The target is a peptidyl-prolyl cis-trans isomerase from Cellvibrionales.

Target sequence: MVICQNSAVSFQYTLTDEKGKEIGSSPEDHPLEYIHGLGKIIPGLERALEGKKVGDEVLVTVEPKDAYGEKFDHLINEVPRANFGENEKDLKVGRRFQANTDKGTVTVDIIALTDETVTVDGNHPLAGKTLTFDVKILEVREATKEEIESCSEEEDIKTKH

Starting minibinder: QSRSDILKRLQDEIIESISSPDATFKEIEEDDIPLPPPGDSEKAVDGDRTYYLSEYNGVYYIYVFDNQ

The predicted pose of the binder on its target:
């Protein structure tokens, strides 16, 4: 069975950046699962997996527009060093924090420091990156109607019978 | 109020709140950040931009695409 619209697919991957550095991989006992053709994985990867079958190994390189998007300056903010509290003594460029606010929690990376401020980057860690996926297809089957419906996140959109 | 308007306002409010004096910061390791499936989990379109908001273990992840 080959991967097509509404295939339930299980795969493992290794992810590298433009310089060949590994930046992530699926755990061996937790492969990723998705339903094909529903936009549930990045577009460049979904296109590359079309027509593949169990046991195939796929190497695909995707640009940011087909992956996690671009970096946007409005997600970069300056924050007083004092807001880091006891962590203030350990601040370095490249350190990663959860910013806990009354509006929610987001992940930020430190990209610059002064004596008074910390510049943080709230962009997704993979934004702006060209990514290479080495994918091994583990399982392909037809998704059930229930599985397809639970992937449709719009609560006001329901399948009529 | 459309779902897109609500999501965009939430994203803007979260981003603005990072600079609040009430915001606190907890250092995390790279292994604590999931690589959630991208796509259309929660998305909003506002003019030239498409925003995706995902949540994992109570943490929001924001991605922005230029529609141009």
């Amino acid at each position: 069975m080959v991967i097509c619209q509404n295939s339930a697919v299980s795969f493992q991957y290794t992810l590298t950046d433009e310089k060949g550095k590994e930046i992530g991989s699926s755990p061996e006992d937790h492969p990723l699962e998705y339903i094909h053709g529903l936009g549930k994985i990045i577009p460049g990867l979904e296109r590359a997996l079309e027509g593949k079958k169990v046991g195939d190994e796929v190497l695909v390189t995707v640009e940011p527009k087909d992956a996690y998007g671009e970096k946007f300056d409005h997600l970069i903010n300056e924050v007083p060093r004092a807001n880091f509290g006891e962590n203030e003594k350990d601040l370095k460029v490249g350190r990663r924090f959860q910013a806990n606010t009354d509006k929610g929690t987001v992940t930020v990376d430190i990209i610059a420091l002064t004596d008074e401020t910390v510049t943080v980057d709230g962009n997704h860690p993979l934004a702006g990156k060209t990514l290479t996926f080495d994918v091994k297809i583990l399982e392909v089957r037809e998704a059930t109607k229930e599985e397809i419906e639970s992937c449709s996140e719009e609560e006001d959109i329901k399948t009529k019978h | 109020q459309s779902r897109s308007d609500i999501l965009k306002r939430l994203q803007d409010e979260i981003i603005e709140s990072i600079s609040s004096p009430d915001a606190t910061f907890k250092e995390i390791e790279e292994d604590d950040i999931p690589l959630p499936p991208p796509g259309d989990s929660e998305k909003a379109v506002d003019g030239d931009r498409t925003y995706y908001l995902s949540e994992y273990n109570g943490v929001y992840y924001i991605y922005v695409f230029d529609n141009q």

All structures and binding outcomes here were predicted by computer, not measured.

## Candidate 1

The binder's mutations were leucine 10 to tryptophan, aspartate 40 to serine and tyrosine 60 to asparagine. Only Tyr60 had steady contacts, packing against target Gly104 and pairing backbones with Thr105.

Introducing these lowered predicted affinity, so the starting design remained the baseline. No reliable pose emerged, leaving the cause unclear.

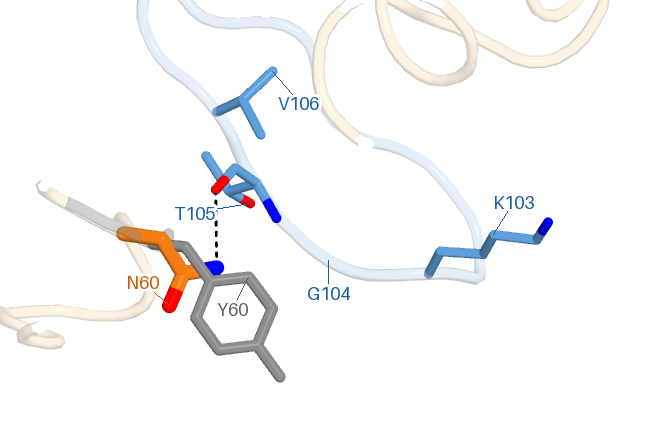
Tyrosine 60 to asparagine near target Gly104 and Thr105, with the old side chain gray, the new orange and target residues blue. In every panel, a dashed line is a polar contact in that particular model; the description keeps to bonds found in a majority of the models.

## Candidate 2

Aspartate 22 went to asparagine, alanine 23 to threonine and glutamate 42 to aspartate. The first two had grazed the target around Asn100; the third had no lasting contact.

The prediction flagged a possible affinity gain, and this became the baseline. Thr23 packed against target Ala99 and Thr101, perhaps filling space alanine had left, though contacts also changed elsewhere.

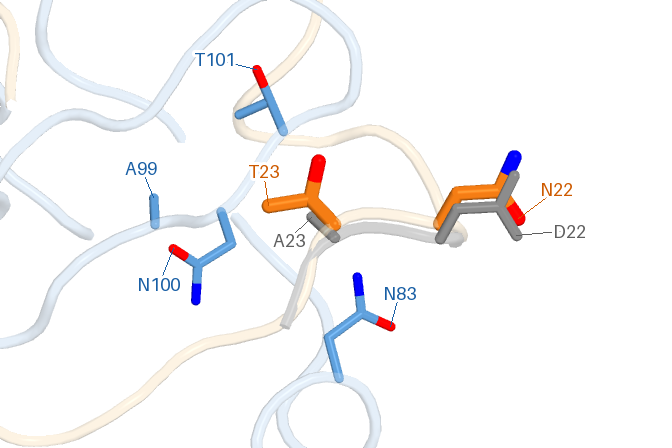
Alanine 23 to threonine and aspartate 22 to asparagine near target Ala99, Asn100 and Thr101.

## Candidate 3

This candidate combined glutamate 27 to aspartate, tyrosine 56 to phenylalanine and tyrosine 60 to histidine. Glu27 had formed a salt bridge with target Arg95, Tyr60 had rested on Gly104, and Tyr56 had no steady partner.

If adopted, these were expected to hold the target more weakly, so the baseline stayed. The salt bridge survived, but His60 traded the Gly104 packing for another hydrogen bond to target Thr105, possibly a poor exchange.

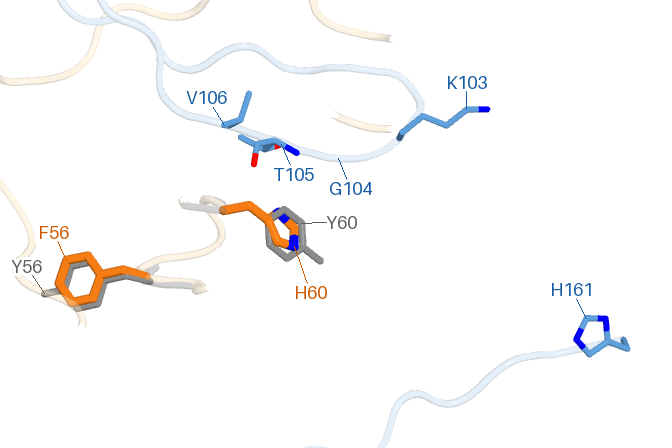
Tyrosine 60 to histidine and tyrosine 56 to phenylalanine, with target Gly104, Thr105 and His161.

## Candidate 4

Isoleucine 28 became valine, leucine 35 tyrosine and aspartate 40 asparagine. Ile28 had lain along target Arg96, Phe97 and Gln98; the other two loop residues had only brushed the target.

The predictions left the binder about as potent as the baseline, which was retained. Val28 preserved its contacts. Tyr35 reached target Tyr13, Leu15, Ile23 and Leu126, without evident net benefit.

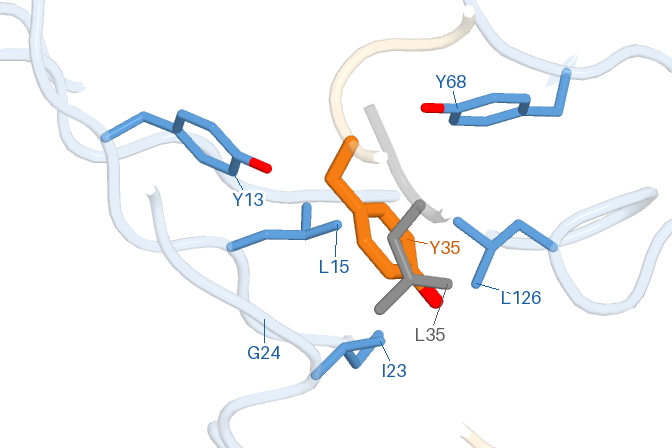
Leucine 35 to tyrosine near target Tyr13, Leu15, Ile23 and Leu126.

## Candidate 5

The mutations were serine 20 to leucine, phenylalanine 25 to arginine and aspartate 66 to glutamate. Ser20's backbone had bonded to target Asn83, and Asp66 had skimmed Glu70. Phe25 had nestled among target Val79, Phe84, Phe97, Ala99 and Val108.

The modelled binder bound far less readily, with no credible pose, and was discarded. Placing arginine's charge among those hydrophobic side chains was the likeliest cause.

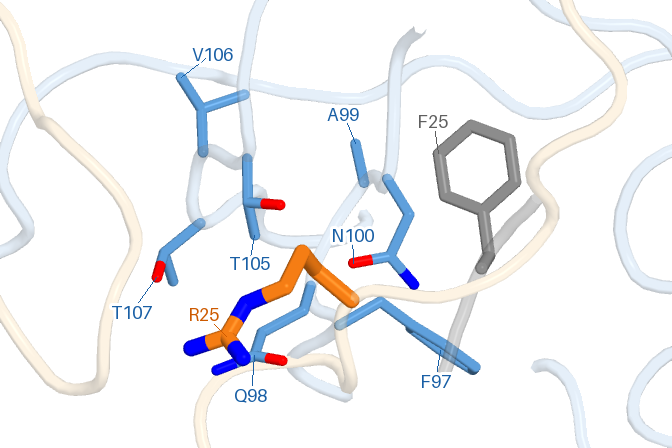
Phenylalanine 25 to arginine, laid onto the earlier design's pose, near target Phe97 and Ala99.

## Candidate 6

Glutamate 13 changed to serine, lysine 26 to histidine and glutamate 27 to asparagine. They had respectively touched target Lys103, paired backbones with Gln98 and formed the Arg95 salt bridge.

The predicted hold was looser, and the baseline stood. His26 added a hydrogen bond to target Asn100, but neutral Asn27 lost the salt bridge. Removing two acids beside positive target residues may have been costly.

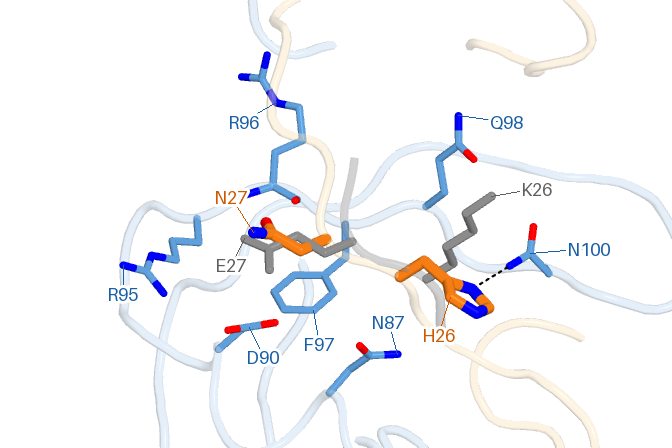
Lysine 26 to histidine and glutamate 27 to asparagine near target Arg95, Gln98 and Asn100.

## Candidate 7

Leucine 10 went to aspartate, isoleucine 15 to asparagine and glycine 58 to leucine. In the helix, Ile15 had packed against target His74 and Leu75. Leu10 and Gly58 had grazed target Lys103 and Thr105, respectively.

Introducing these reduced computed affinity, and they were dropped. The pose shifted, and Asn15 hydrogen-bonded to target His74 and Asn77. Those bonds perhaps could not replace a hydrophobic side chain against Leu75.

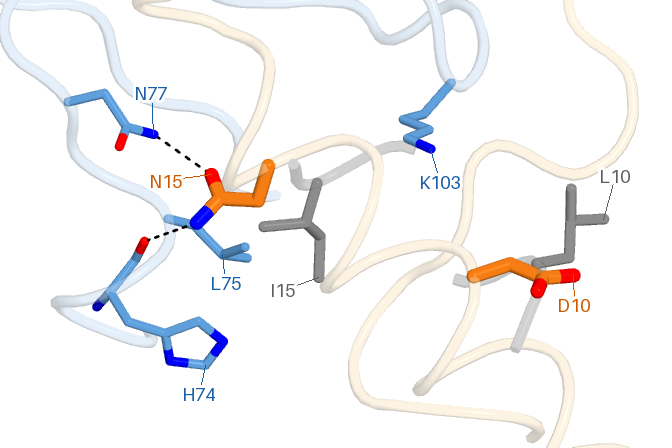
Isoleucine 15 to asparagine and leucine 10 to aspartate, with target His74, Leu75, Asn77 and Lys103.

## Candidate 8

This candidate carried leucine 35 to tyrosine, glycine 39 to isoleucine and phenylalanine 65 to leucine. Leu35 had brushed target Tyr13 and Tyr68, Gly39 had no steady contact, and Phe65 had covered target Lys65, Tyr68 and Gly69.

A possible affinity gain was predicted, making this the baseline. In a shifted pose, Tyr35 met target Ile23, Pro125 and Leu126, Ile39 met Phe11, Leu32 and Ile41, and Leu65 reached Pro43. Added hydrophobic burial probably helped, although Tyr35 had brought no net gain in candidate 4's combination.

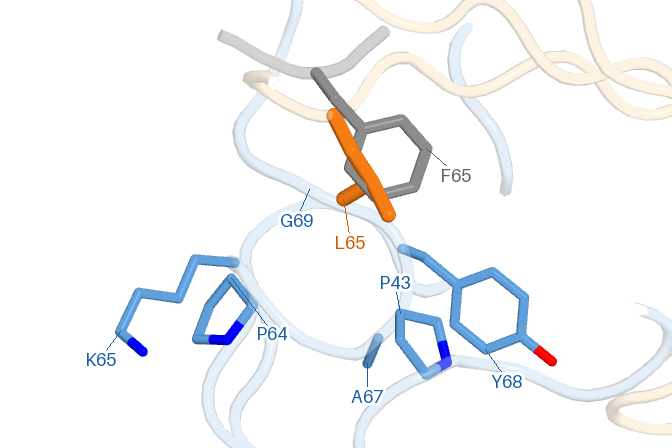
Phenylalanine 65 to leucine near target Pro43, Lys65 and Tyr68.

## Candidate 9

Lysine 26 became arginine, proline 37 leucine and tyrosine 60 tryptophan. Their respective target partners had been Gln98, Leu32 and the Gly104–Thr105 segment.

Adopting these was predicted to weaken the hold, so the baseline remained. All three kept their partners, but binder Pro36 lost target His124, and Pro38 lost Tyr13 and Leu45. Removing a rigid proline may have unsettled the loop.

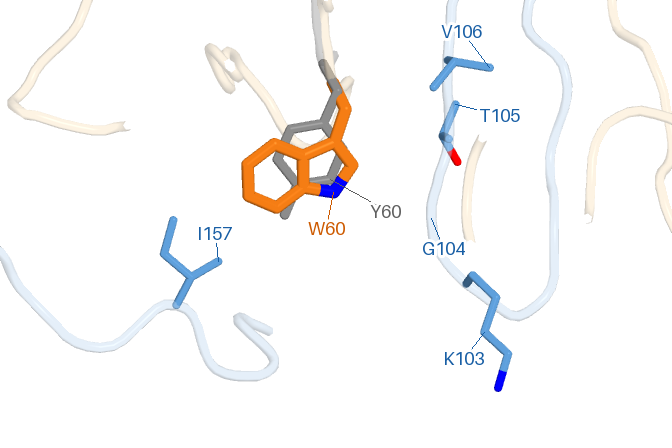
Tyrosine 60 to tryptophan near target Gly104 and Thr105.

## Candidate 10

The mutations were glutamate 13 to tyrosine, isoleucine 28 to glutamate and tyrosine 35 to methionine. Glu13 had touched target Lys103, Ile28 had lain along Arg96 to Gln98, and Tyr35 had packed against Ile23, Pro125 and Leu126.

The predictions rendered this binder far less potent than the baseline, and it was set aside. Glu28 gained hydrogen bonds but left target Phe97, while Met35 barely reached the target. Both losses of hydrophobic packing plausibly contributed.

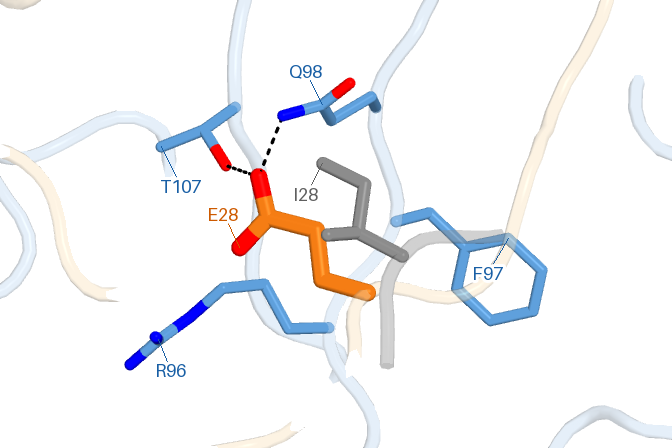
Isoleucine 28 to glutamate near target Arg96, Phe97, Gln98 and Thr107.

## Candidate 11

Isoleucine 28 went to valine, tyrosine 35 to proline and leucine 65 back to phenylalanine. Their target contacts had included Phe97, Leu126 and Pro43, respectively.

The binder was modelled as binding far less readily, leaving the baseline unchanged. Val28 kept its contacts, but Phe65 lost target Pro43 and Pro35 lost tyrosine's packing. With candidate 10, this suggested that the loop now relied on Tyr35.

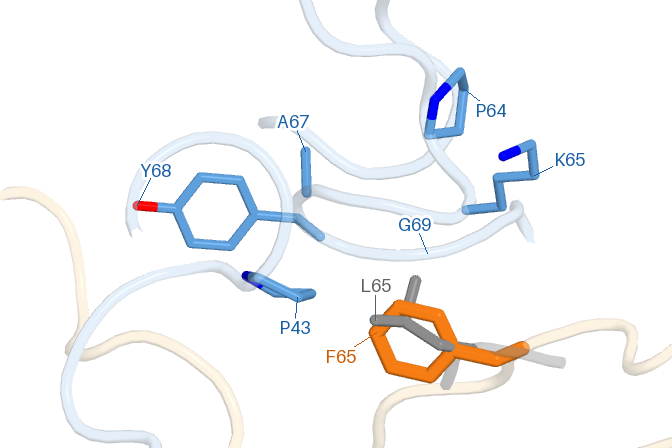
Leucine 65 to phenylalanine near target Pro43, Lys65 and Tyr68.

## Candidate 12

Lysine 26 changed to valine, tyrosine 60 to tryptophan and leucine 65 to tyrosine. The first two had paired backbones with target Gln98 and Thr105; Leu65 had touched target Pro43, Lys65 and Tyr68.

The computed hold was far looser, and none was kept. Without a trustworthy pose, crowding by a ring at binder position 65 remained only a guess.

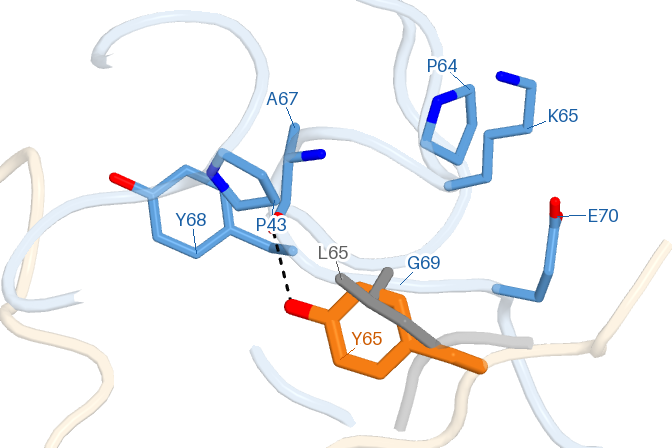
Leucine 65 to tyrosine near target Pro43, Lys65 and Tyr68.

## Candidate 13

Leucine 10 became tyrosine, isoleucine 14 leucine and glutamate 29 serine. Only Ile14 had steady contacts, with target Lys103 and Val106.

Introducing these raised predicted affinity, giving a new baseline. Tyr10 packed against target Lys103 and hydrogen-bonded to its backbone, Leu14 added Gly104, and binder Glu13 formed a salt bridge with Lys103. The helix seemingly fitted this target loop more closely.

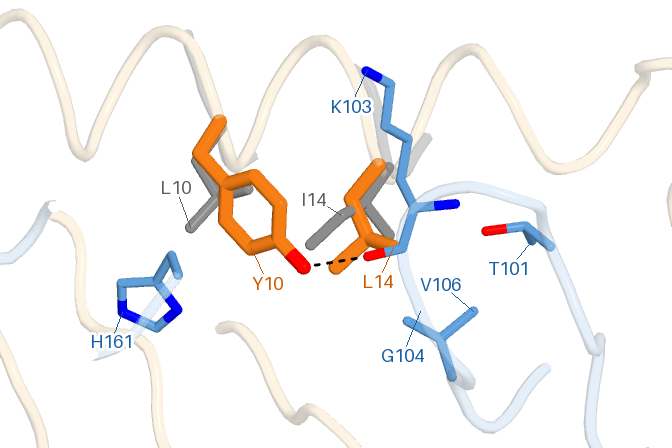
Isoleucine 14 to leucine and leucine 10 to tyrosine near target Lys103, Gly104 and Val106.

## Candidate 14

This candidate combined isoleucine 28 to valine, isoleucine 33 to valine and proline 36 to threonine. These had packed against target Phe97 and Gln98, Arg96, and His124, respectively.

The prediction flagged a large affinity loss, and the baseline stayed. Val28 held on, but Val33 scarcely reached target Arg96, and Thr36 exchanged His124 for a backbone bond to Tyr68. Shorter reach and a more flexible loop were plausible causes.

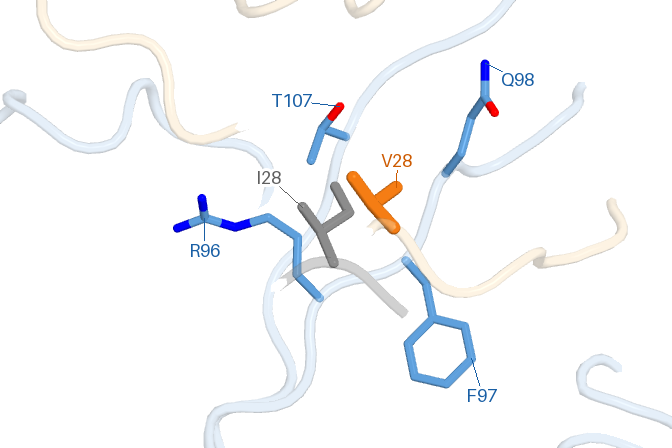
Isoleucine 28 to valine near target Arg96, Phe97 and Gln98.

## Candidate 15

The mutations were serine 17 to alanine, isoleucine 28 to valine and proline 38 to glutamine. Ser17 had hydrogen-bonded to target Thr101, and Ile28 had touched Phe97 and Gln98. Pro38 had sat among target Tyr13, Ile42, Leu45 and Phe133.

If adopted, these were expected to hold the target far more weakly, so they were rejected. The pose moved, Ala17 lost the hydrogen bond, and Gln38 lay by target Leu32 and Glu33 instead. Val28's contacts persisted, making the vacated hydrophobic pocket a likelier cause.

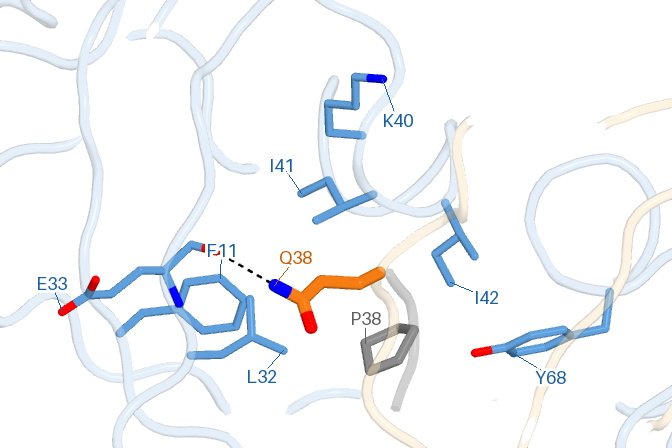
Proline 38 to glutamine near target Leu32, Glu33 and Ile42.

## Candidate 16

Lysine 8 went to threonine, proline 36 to arginine and tyrosine 63 to tryptophan. Lys8 had no steady partner, Pro36 had touched target His124, and Tyr63 had touched His124 and Tyr68.

The predictions made the binder far less potent than the baseline, which stood. Trp63 kept both partners, whereas Arg36 left target His124 for Tyr13. As in candidate 14, losing this proline may have disturbed the loop.

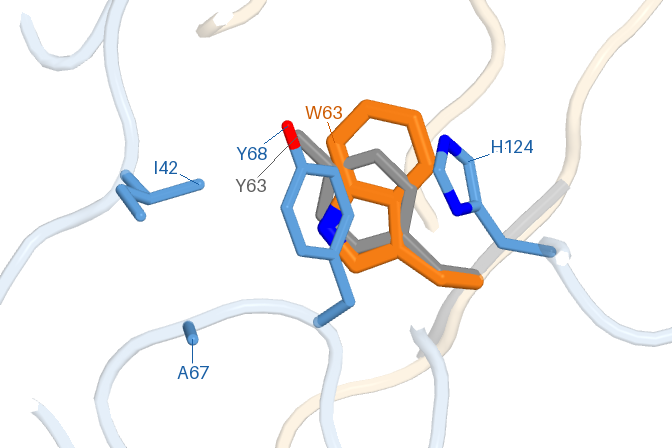
Tyrosine 63 to tryptophan near target Tyr68 and His124.

## What the predictions favored

Candidate 13, which also carried the mutations of candidates 2 and 8, was best overall, with predicted binding far better than at the start.

Final minibinder: QSRSDILKRYQDELIESISSPNTTFKEISEDDIPYPPPIDSDKAVDGDRTYYLSEYNGVYYIYVLDNQ

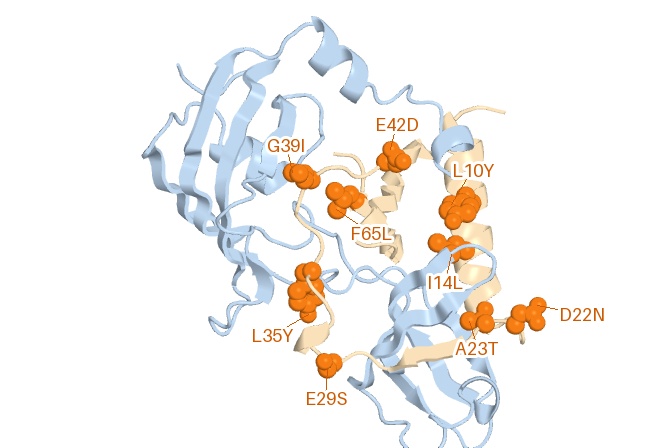
The final complex, with the target pale blue, the binder pale orange and side chains that differ from the start as orange spheres.

Mutations always came in threes, so individual preferences remained inferences. The predictions favored a binder strand paired with target Arg96 to Asn100, placing hydrophobic Phe25 and Ile28 against Phe97 and acidic Glu27 beside Arg95. In the helix, they favored Tyr10, Glu13 and Leu14 around target Lys103, and hydrophobic Ile15 against Leu75.

The binder's loop did best with Tyr35 against target Leu126, rigid prolines at 36 to 38, and Ile39 against target Phe11, Leu32 and Ile41. Its last strand did best with Tyr60 by target Gly104 and Leu65 by Pro43.

The predictions argued against charged or polar residues at binder positions 15, 25, 28 and 38, replacing those prolines or Tyr60, and trading hydrophobic packing for extra hydrogen bonds.